Student: What is the target?

Tutor: It is a bacterial transcriptional regulator of the helix-turn-helix type. The site is a largely helical, mostly hydrophobic surface.

Student: The target sequence is: MFAALGDATRLSLLTKLCAGQPQSISELAKGSNLSQQAITQHLRVLESAGVVRSTRAGRESLFEFEVEPIEQIKTYLDRVSEQWDQALARLKSFVED

The starting design, a 68-residue minibinder, is: SKEEIKKLLEFIEKLAEIIIEKAGDDEEAKRFMRSLVEEAKEKEEEGDENELLALAAYAFLIFLEANN

Computed backbone of the complex, before any changes:
């Protein structure tokens, strides 16, 4: 379950992608100790999870951050949280009467 | 915006709660998630929306693995 928790490379890649424009593997690998092959492997994990997408620009693939899965889950969690708050407010009002 | 930054922090906190509950006896995982929430609070205070979004995506990846 938590083997991925120690993988700081994926967080670093997400940080670069969230801060900028679509980037190639060579651009994402700049300043890294990892090979381009290792960077590609991490990007495919991120892509399979839906938080990154790739598009073809000539011979290269460009990678960019995909926000939609996060927005979808955030909307769901906000809805559930609002329902809990409303239920607790009703219970609190009833007890104080 | 400050509202969106605040909502991103709330998102990370709620995902961390779920992950910690699912972690059972894995105290390393719980400690890691609590540390991630503390880093997210720091980025929220600094107003660094892009770094907070990267942390949110990272927490989401962990959430997906916890639910597979």
């Amino acid at each position: 379950m938590f083997a991925a928790l120690g993988d700081a490379t994926r967080l670093s890649l997400l940080t670069k992608l969230c801060a900028g424009q679509p980037q190639s593997i060579s651009e994402l690998a700049k300043g890294s100790n990892l090979s381009q092959q290792a960077i590609t492997q991490h990007l495919r994990v991120l892509e399979s999870a839906g938080v990154v997408r790739s598009t073809r620009a000539g011979r290269e693939s460009l990678f960019e951050f995909e926000v939609e899965p996060i927005e979808q889950i955030k909307t769901y969690l906000d809805r559930v949280s609002e329902q809990w708050d409303q239920a607790l407010a009703r219970l609190k009002s009833f007890v104080e009467d | 915006s400050k509202e969106e930054i605040k909502k991103l922090l709330e998102f990370i906190e709620k995902l961390a709660e779920i992950i910690i509950e699912k972690a059972g006896d894995d105290e390393e995982a719980k400690r890691f998630m609590r540390s991630l929430v503390e880093e997210a609070k720091e980025k929220e205070e600094e107003g660094d929306e892009n770094e907070l979004l990267a942390l949110a995506a990272y927490a989401f990846l962990i959430f997906l693995e916890a639910n597979n």

What kind of evidence do we have?

Tutor: Every structure and outcome here is computed, with nothing measured experimentally. Each mutant is compared with the parent sequence, meaning the best design so far.

Student: Is there any binding penalty from tyrosine in place of the binder's Phe60?

Tutor: None; the prediction is a bonus, and this mutant becomes the parent sequence. Both rings, on the binder's third helix, sit against the target's Val51, Pro69, Ile70 and Ile73. Elsewhere, binder Tyr58 gains target Gly6 and binder Ile62 loses target Phe2. The contacts do not reveal why the added hydroxyl helps.

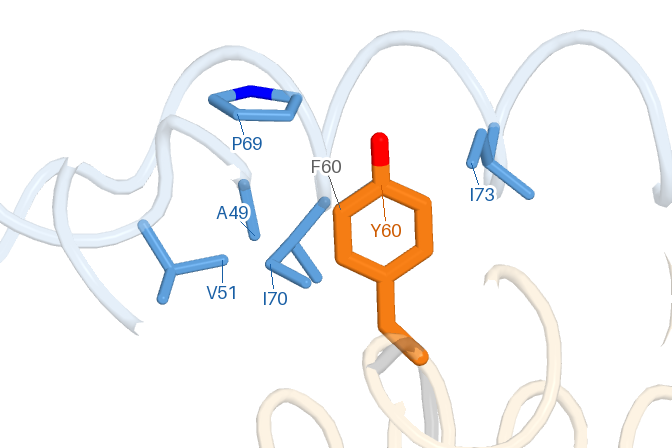
Tyrosine in place of Phe60 near Val51, Pro69, Ile70 and Ile73, with the old side chain gray, the new one orange and target residues blue. These views use one predicted model apiece and draw its polar contacts as dashes; a bond that most other predictions lack is treated as absent in the text.

Student: What happens to affinity with leucine in place of the binder's Phe11?

Tutor: Predicted affinity rises, and the mutation is carried forward. On the first helix, phenylalanine touches the target's Ile70, Ile73, Lys74 and Leu77, while leucine keeps only Ile73 and Lys74. However, binder Phe63 now reaches Ile73 and binder Ile62 regains Phe2, though Tyr58 loses Gly6. A smaller hydrophobic side chain may let its neighbors settle better.

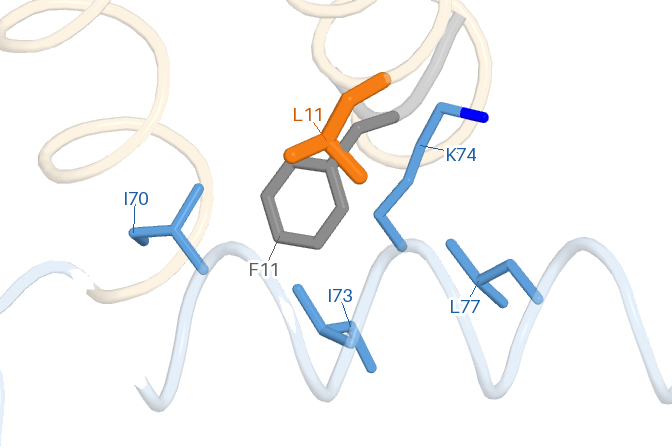
Leucine in place of Phe11, with the target's Ile70, Ile73, Lys74 and Leu77.

Student: True or false: a mutant with leucine in place of Asn50 would outperform the parent sequence.

Tutor: False, it is predicted to underperform. Asparagine, on the binder's third helix, lies against the target's Cys18 and Ala19, and leucine keeps only Ala19. The compact polar side chain probably fits this spot better.

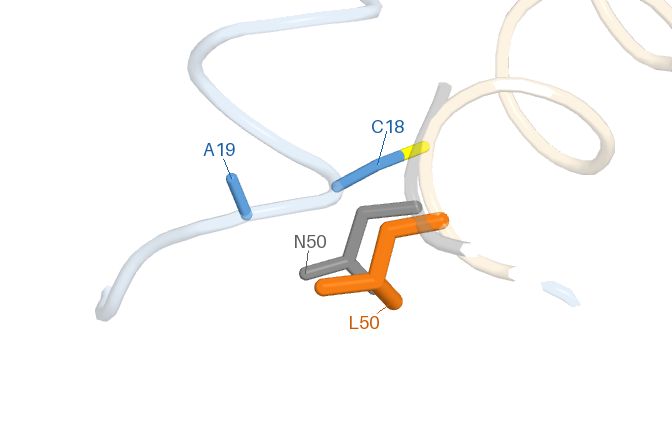
Leucine in place of Asn50, with the target's Cys18 and Ala19.

Student: If the binder carried glutamine in place of Ala66, would binding get stronger?

Tutor: No, predicted binding stays about the same, so alanine remains. This alanine, near the end of the third helix, touches the target's Phe2, whereas glutamine finds no lasting partner. Binder Ile19 and Ala29 lose Phe2 too, which suggests that it contributes little.

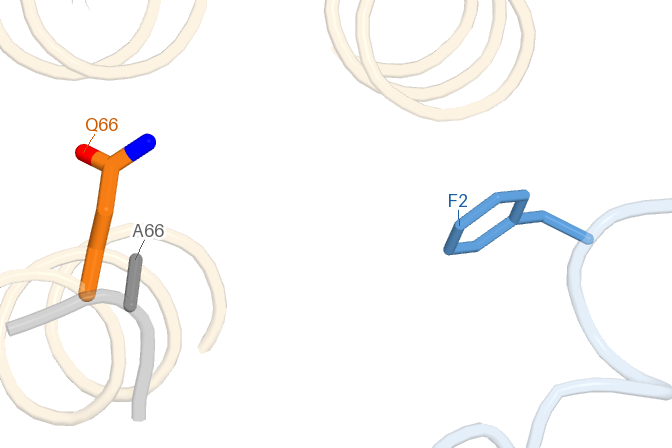
Glutamine in place of Ala66, with the target's Phe2.

Student: Is phenylalanine in place of Tyr58, together with histidine in place of Ile62, a neutral change?

Tutor: No, it is predicted to be beneficial, and both mutations join the parent sequence. Both are on the third helix. Phe58 gives up tyrosine's hydrogen bond to the backbone of target Asp7, but keeps its packing against Asp7 and Leu11 and adds Leu14. His62 only grazes Asp7, and the contacts from binder positions 19, 29, 62 and 66 to target Phe2 disappear. A nonpolar ring may suit the two leucines, but neither mutation can be credited alone.

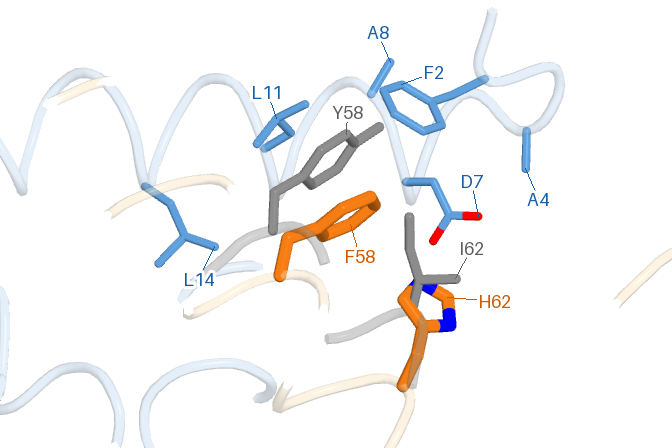
Phenylalanine in place of Tyr58 and histidine in place of Ile62, with the target's Phe2, Asp7, Leu11 and Leu14.

Student: Does methionine in place of Leu64 strengthen or weaken the complex?

Tutor: It weakens the modelled complex. Leucine, late in the binder's third helix, rests on the target's Ala49, and methionine holds no stable contact. Both are hydrophobic, so leucine's branched shape probably matters.

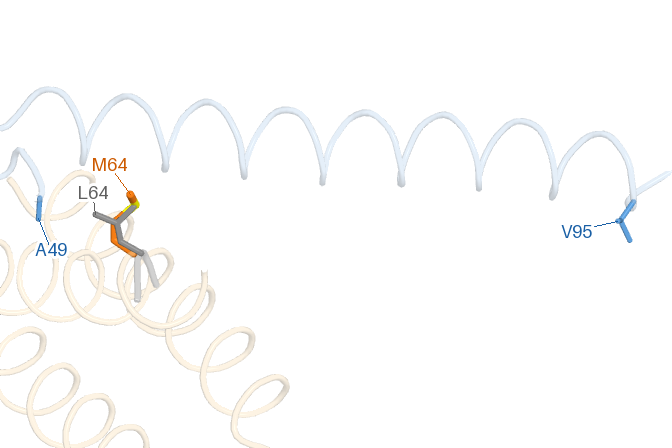
Methionine in place of Leu64, with the target's Ala49 and Val95.

Student: Is there any penalty from glutamate in place of that same Leu64?

Tutor: Yes, a penalty is predicted. The contact with target Ala49 is lost again. A carboxylate is a poor partner for a methyl group, but since methionine also falls short, losing leucine's fit is the likelier shared cause.

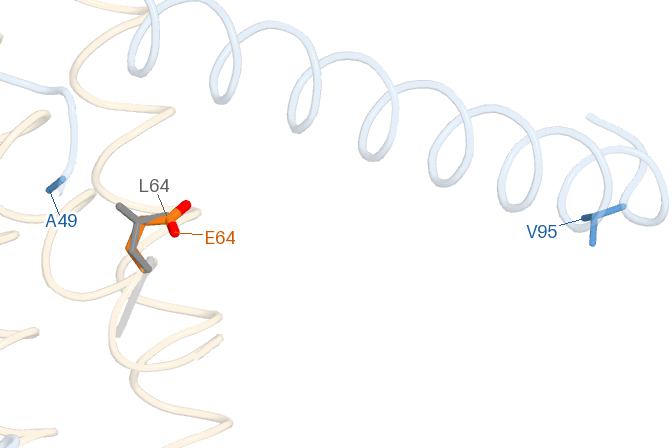
Glutamate in place of Leu64, with the target's Ala49 and Val95.

Student: What happens to affinity with tyrosine in place of Glu17 and alanine in place of Phe32?

Tutor: Computed affinity holds steady, and neither is kept. Glu17, on the binder's first helix, packs against and hydrogen-bonds to the target's Trp84; tyrosine meets target Leu88 instead. On the second helix, position 32 goes from brushing target Asp7 to brushing Phe2, and binder Ser35 gains a hydrogen bond to the backbone of target Met1. The changes may be minor or may cancel.

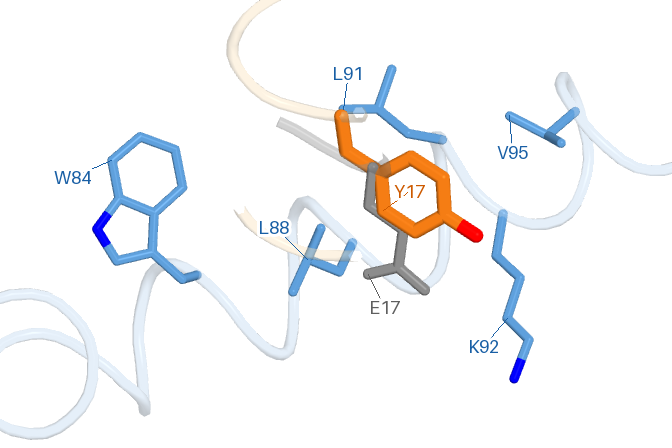
Tyrosine in place of Glu17, with the target's Trp84, Leu88 and Leu91.

Student: True or false: tryptophan in place of Ala57 would beat the parent sequence.

Tutor: False, it is predicted to do far worse. Alanine, in the middle of the binder's third helix, nestles against the target's Leu14 and Phe65. With tryptophan, no reliable bound arrangement emerges, presumably because the large ring has no room.

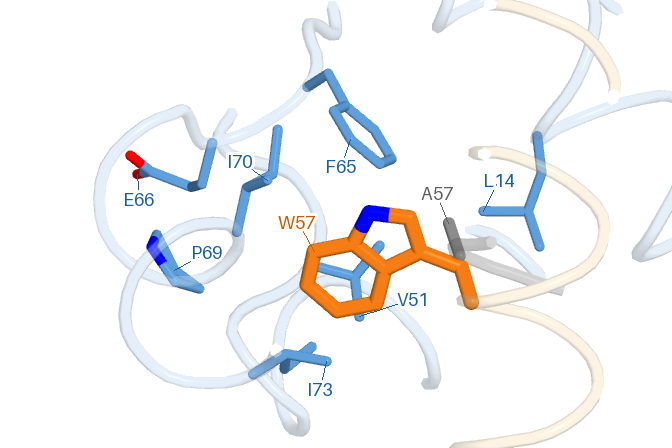
Tryptophan in place of Ala57, with the target's Leu14, Val51 and Phe65.

Student: Would aspartate in place of Glu17 make binding stronger?

Tutor: No, binding is expected to stay about the same, and glutamate stays. The shorter acid loses both the hydrogen bond and the packing with target Trp84. As the tyrosine-containing mutant also hints, that interaction seems dispensable.

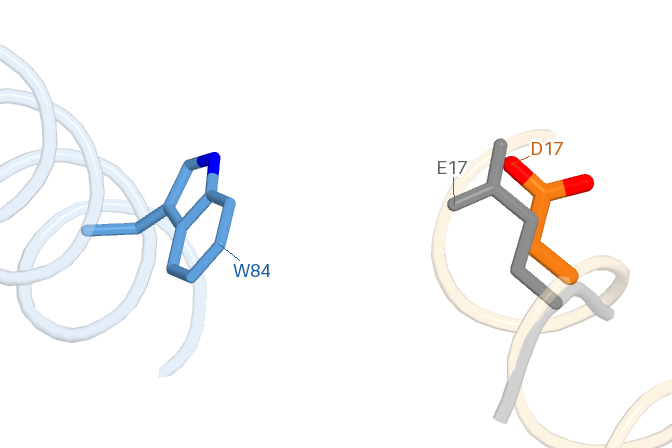
Aspartate in place of Glu17, with the target's Trp84.

Student: Is leucine in place of Ala54 a neutral change?

Tutor: No, it is predicted to be severely detrimental. The binder's alanine fits against the target's Leu14, Thr15 and Cys18, and the mutant cannot be placed on the target with confidence. As at position 57, about a turn away, the helix probably lies too close to accept such bulk.

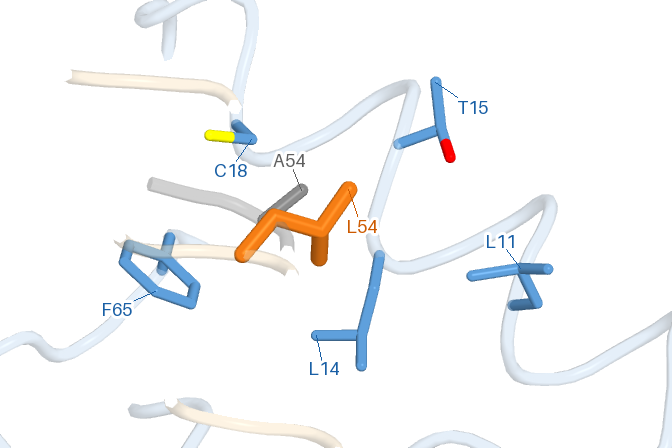
Leucine in place of Ala54, with the target's Leu14, Thr15 and Cys18.

Student: Does glutamate in place of Lys7, with valine in place of Ile18, strengthen or weaken the complex?

Tutor: It does neither in the prediction, so the parent sequence stands. Both are on the binder's first helix. Position 7 touches target Lys74 with either charge. The shorter valine loses isoleucine's contacts with target Trp84 and Leu91, and binder Phe58 loses Leu14. A friendlier charge beside Lys74 could offset the lost packing, or both effects could be small.

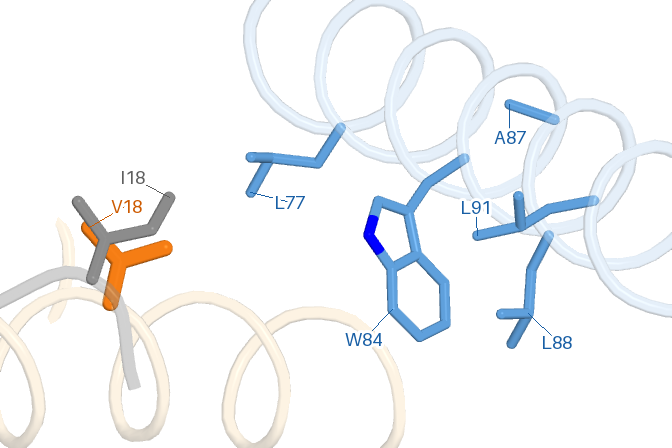
Valine in place of Ile18, with the target's Trp84 and Leu91.

Student: Is there any penalty from arginine in place of Leu36 plus tyrosine in place of Glu39?

Tutor: Yes, the models show a penalty. Neither original residue, on the binder's second helix, consistently touches the target. Tyr39 does not either, and Arg36 merely skims target Leu11. Binder Phe58 loses target Leu14, while binder Lys7 gains a salt bridge to Asp78, Glu51 a hydrogen bond to Thr15, and Ala57 a contact with Val51. These shifts leave the decline unexplained.

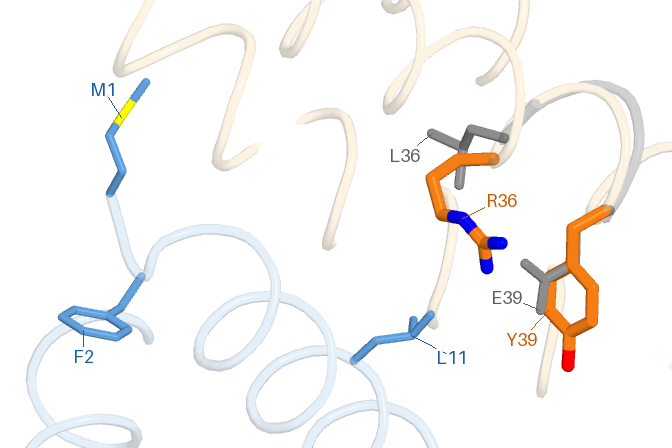
Arginine in place of Leu36 and tyrosine in place of Glu39, with the target's Met1, Phe2 and Leu11.

Student: What happens to affinity with glutamate in place of the binder's Leu11?

Tutor: Predicted affinity falls sharply. Leucine lies against the target's Ile73 and Lys74, while the mutant has no dependable binding orientation. Phenylalanine and leucine both work here, so the position probably needs a hydrophobic side chain, despite the nearby lysine.

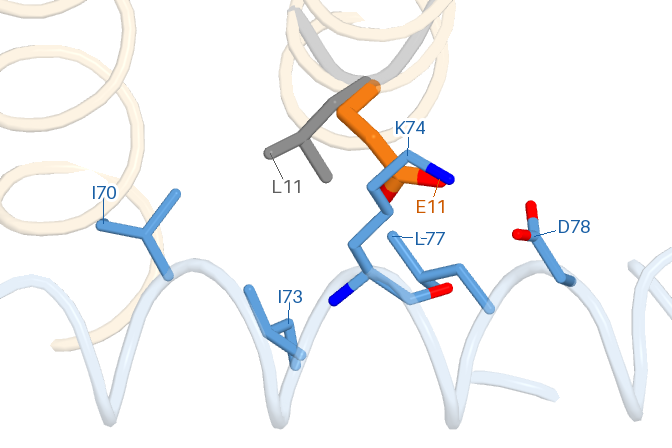
Glutamate in place of Leu11, laid onto the earlier design's pose, with the target's Ile70, Ile73, Lys74 and Leu77.

Student: True or false: lysine in place of Leu61 would outperform the parent sequence.

Tutor: False, it is expected to fall far behind. This third-helix leucine meets the target's Leu46, and with lysine the modelled complex becomes uncertain. Burying a charge against that nonpolar surface is the likely cost.

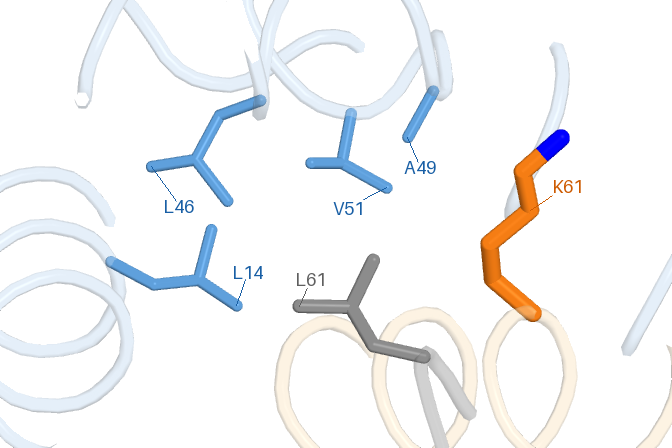
Lysine in place of Leu61, with the target's Leu14, Leu46, Ala49 and Val51.

Student: Would phenylalanine in place of Leu55, with tyrosine in place of His62, make binding stronger?

Tutor: No, predicted binding weakens instead. On the third helix, Phe55 touches target Leu11 just as leucine does. Tyr62 turns histidine's faint contact with target Asp7 into packing and a hydrogen bond, and binder Ala57 gains target Val51. The added contacts do not account for the result, and neither mutation can be singled out.

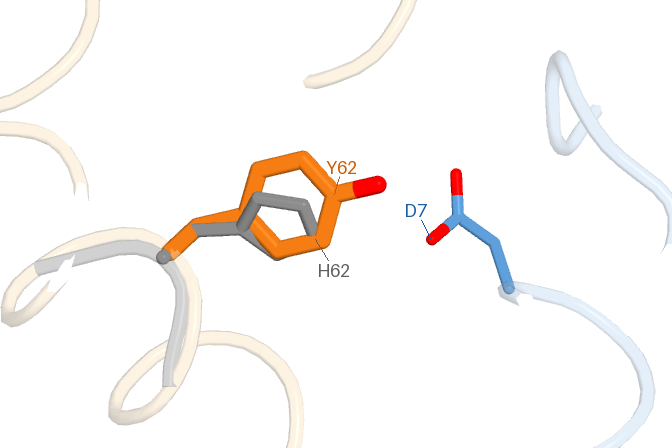
Tyrosine in place of His62, with the target's Asp7.

Student: Which design is best overall?

Tutor: The one carrying Leu11, Phe58, Tyr60 and His62. It is predicted to bind far better than the starting design, with a confidently modelled interface.

Its sequence is: SKEEIKKLLELIEKLAEIIIEKAGDDEEAKRFMRSLVEEAKEKEEEGDENELLALAAFAYLHFLEANN

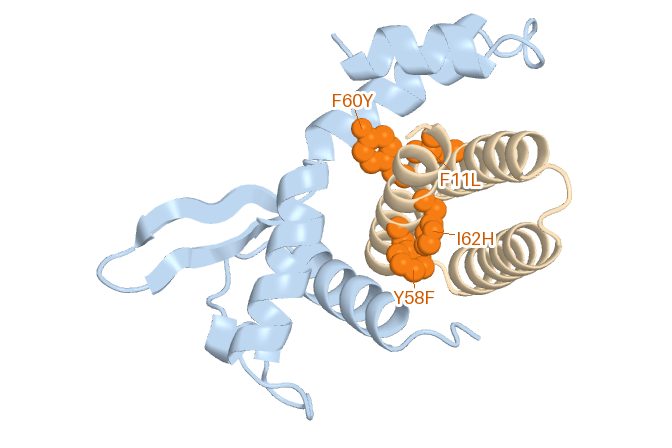
The whole final complex, with the target pale blue, the binder pale orange and the side chains that differ from the start as orange spheres.

Student: So what does this target want from a binder?

Tutor: The predictions favor a closely fitted, largely nonpolar third helix. That means small residues at binder positions 54 and 57, facing target Leu14, and leucines at 61 and 64, facing Leu46 and Ala49. They favor tyrosine at 60, against target Val51, Pro69, Ile70 and Ile73, and asparagine over leucine at 50. Phe58 and His62 are supported as a pair. On the first helix, leucine at 11 does best against target Ile73 and Lys74, while contacts with target Phe2 and Glu17's bond to Trp84 appear optional.

The models argue against bulk at 54 or 57, charge at 11 or 61, and methionine or glutamate at 64. They also caution against assuming that an extra hydrogen bond or salt bridge makes a better binder.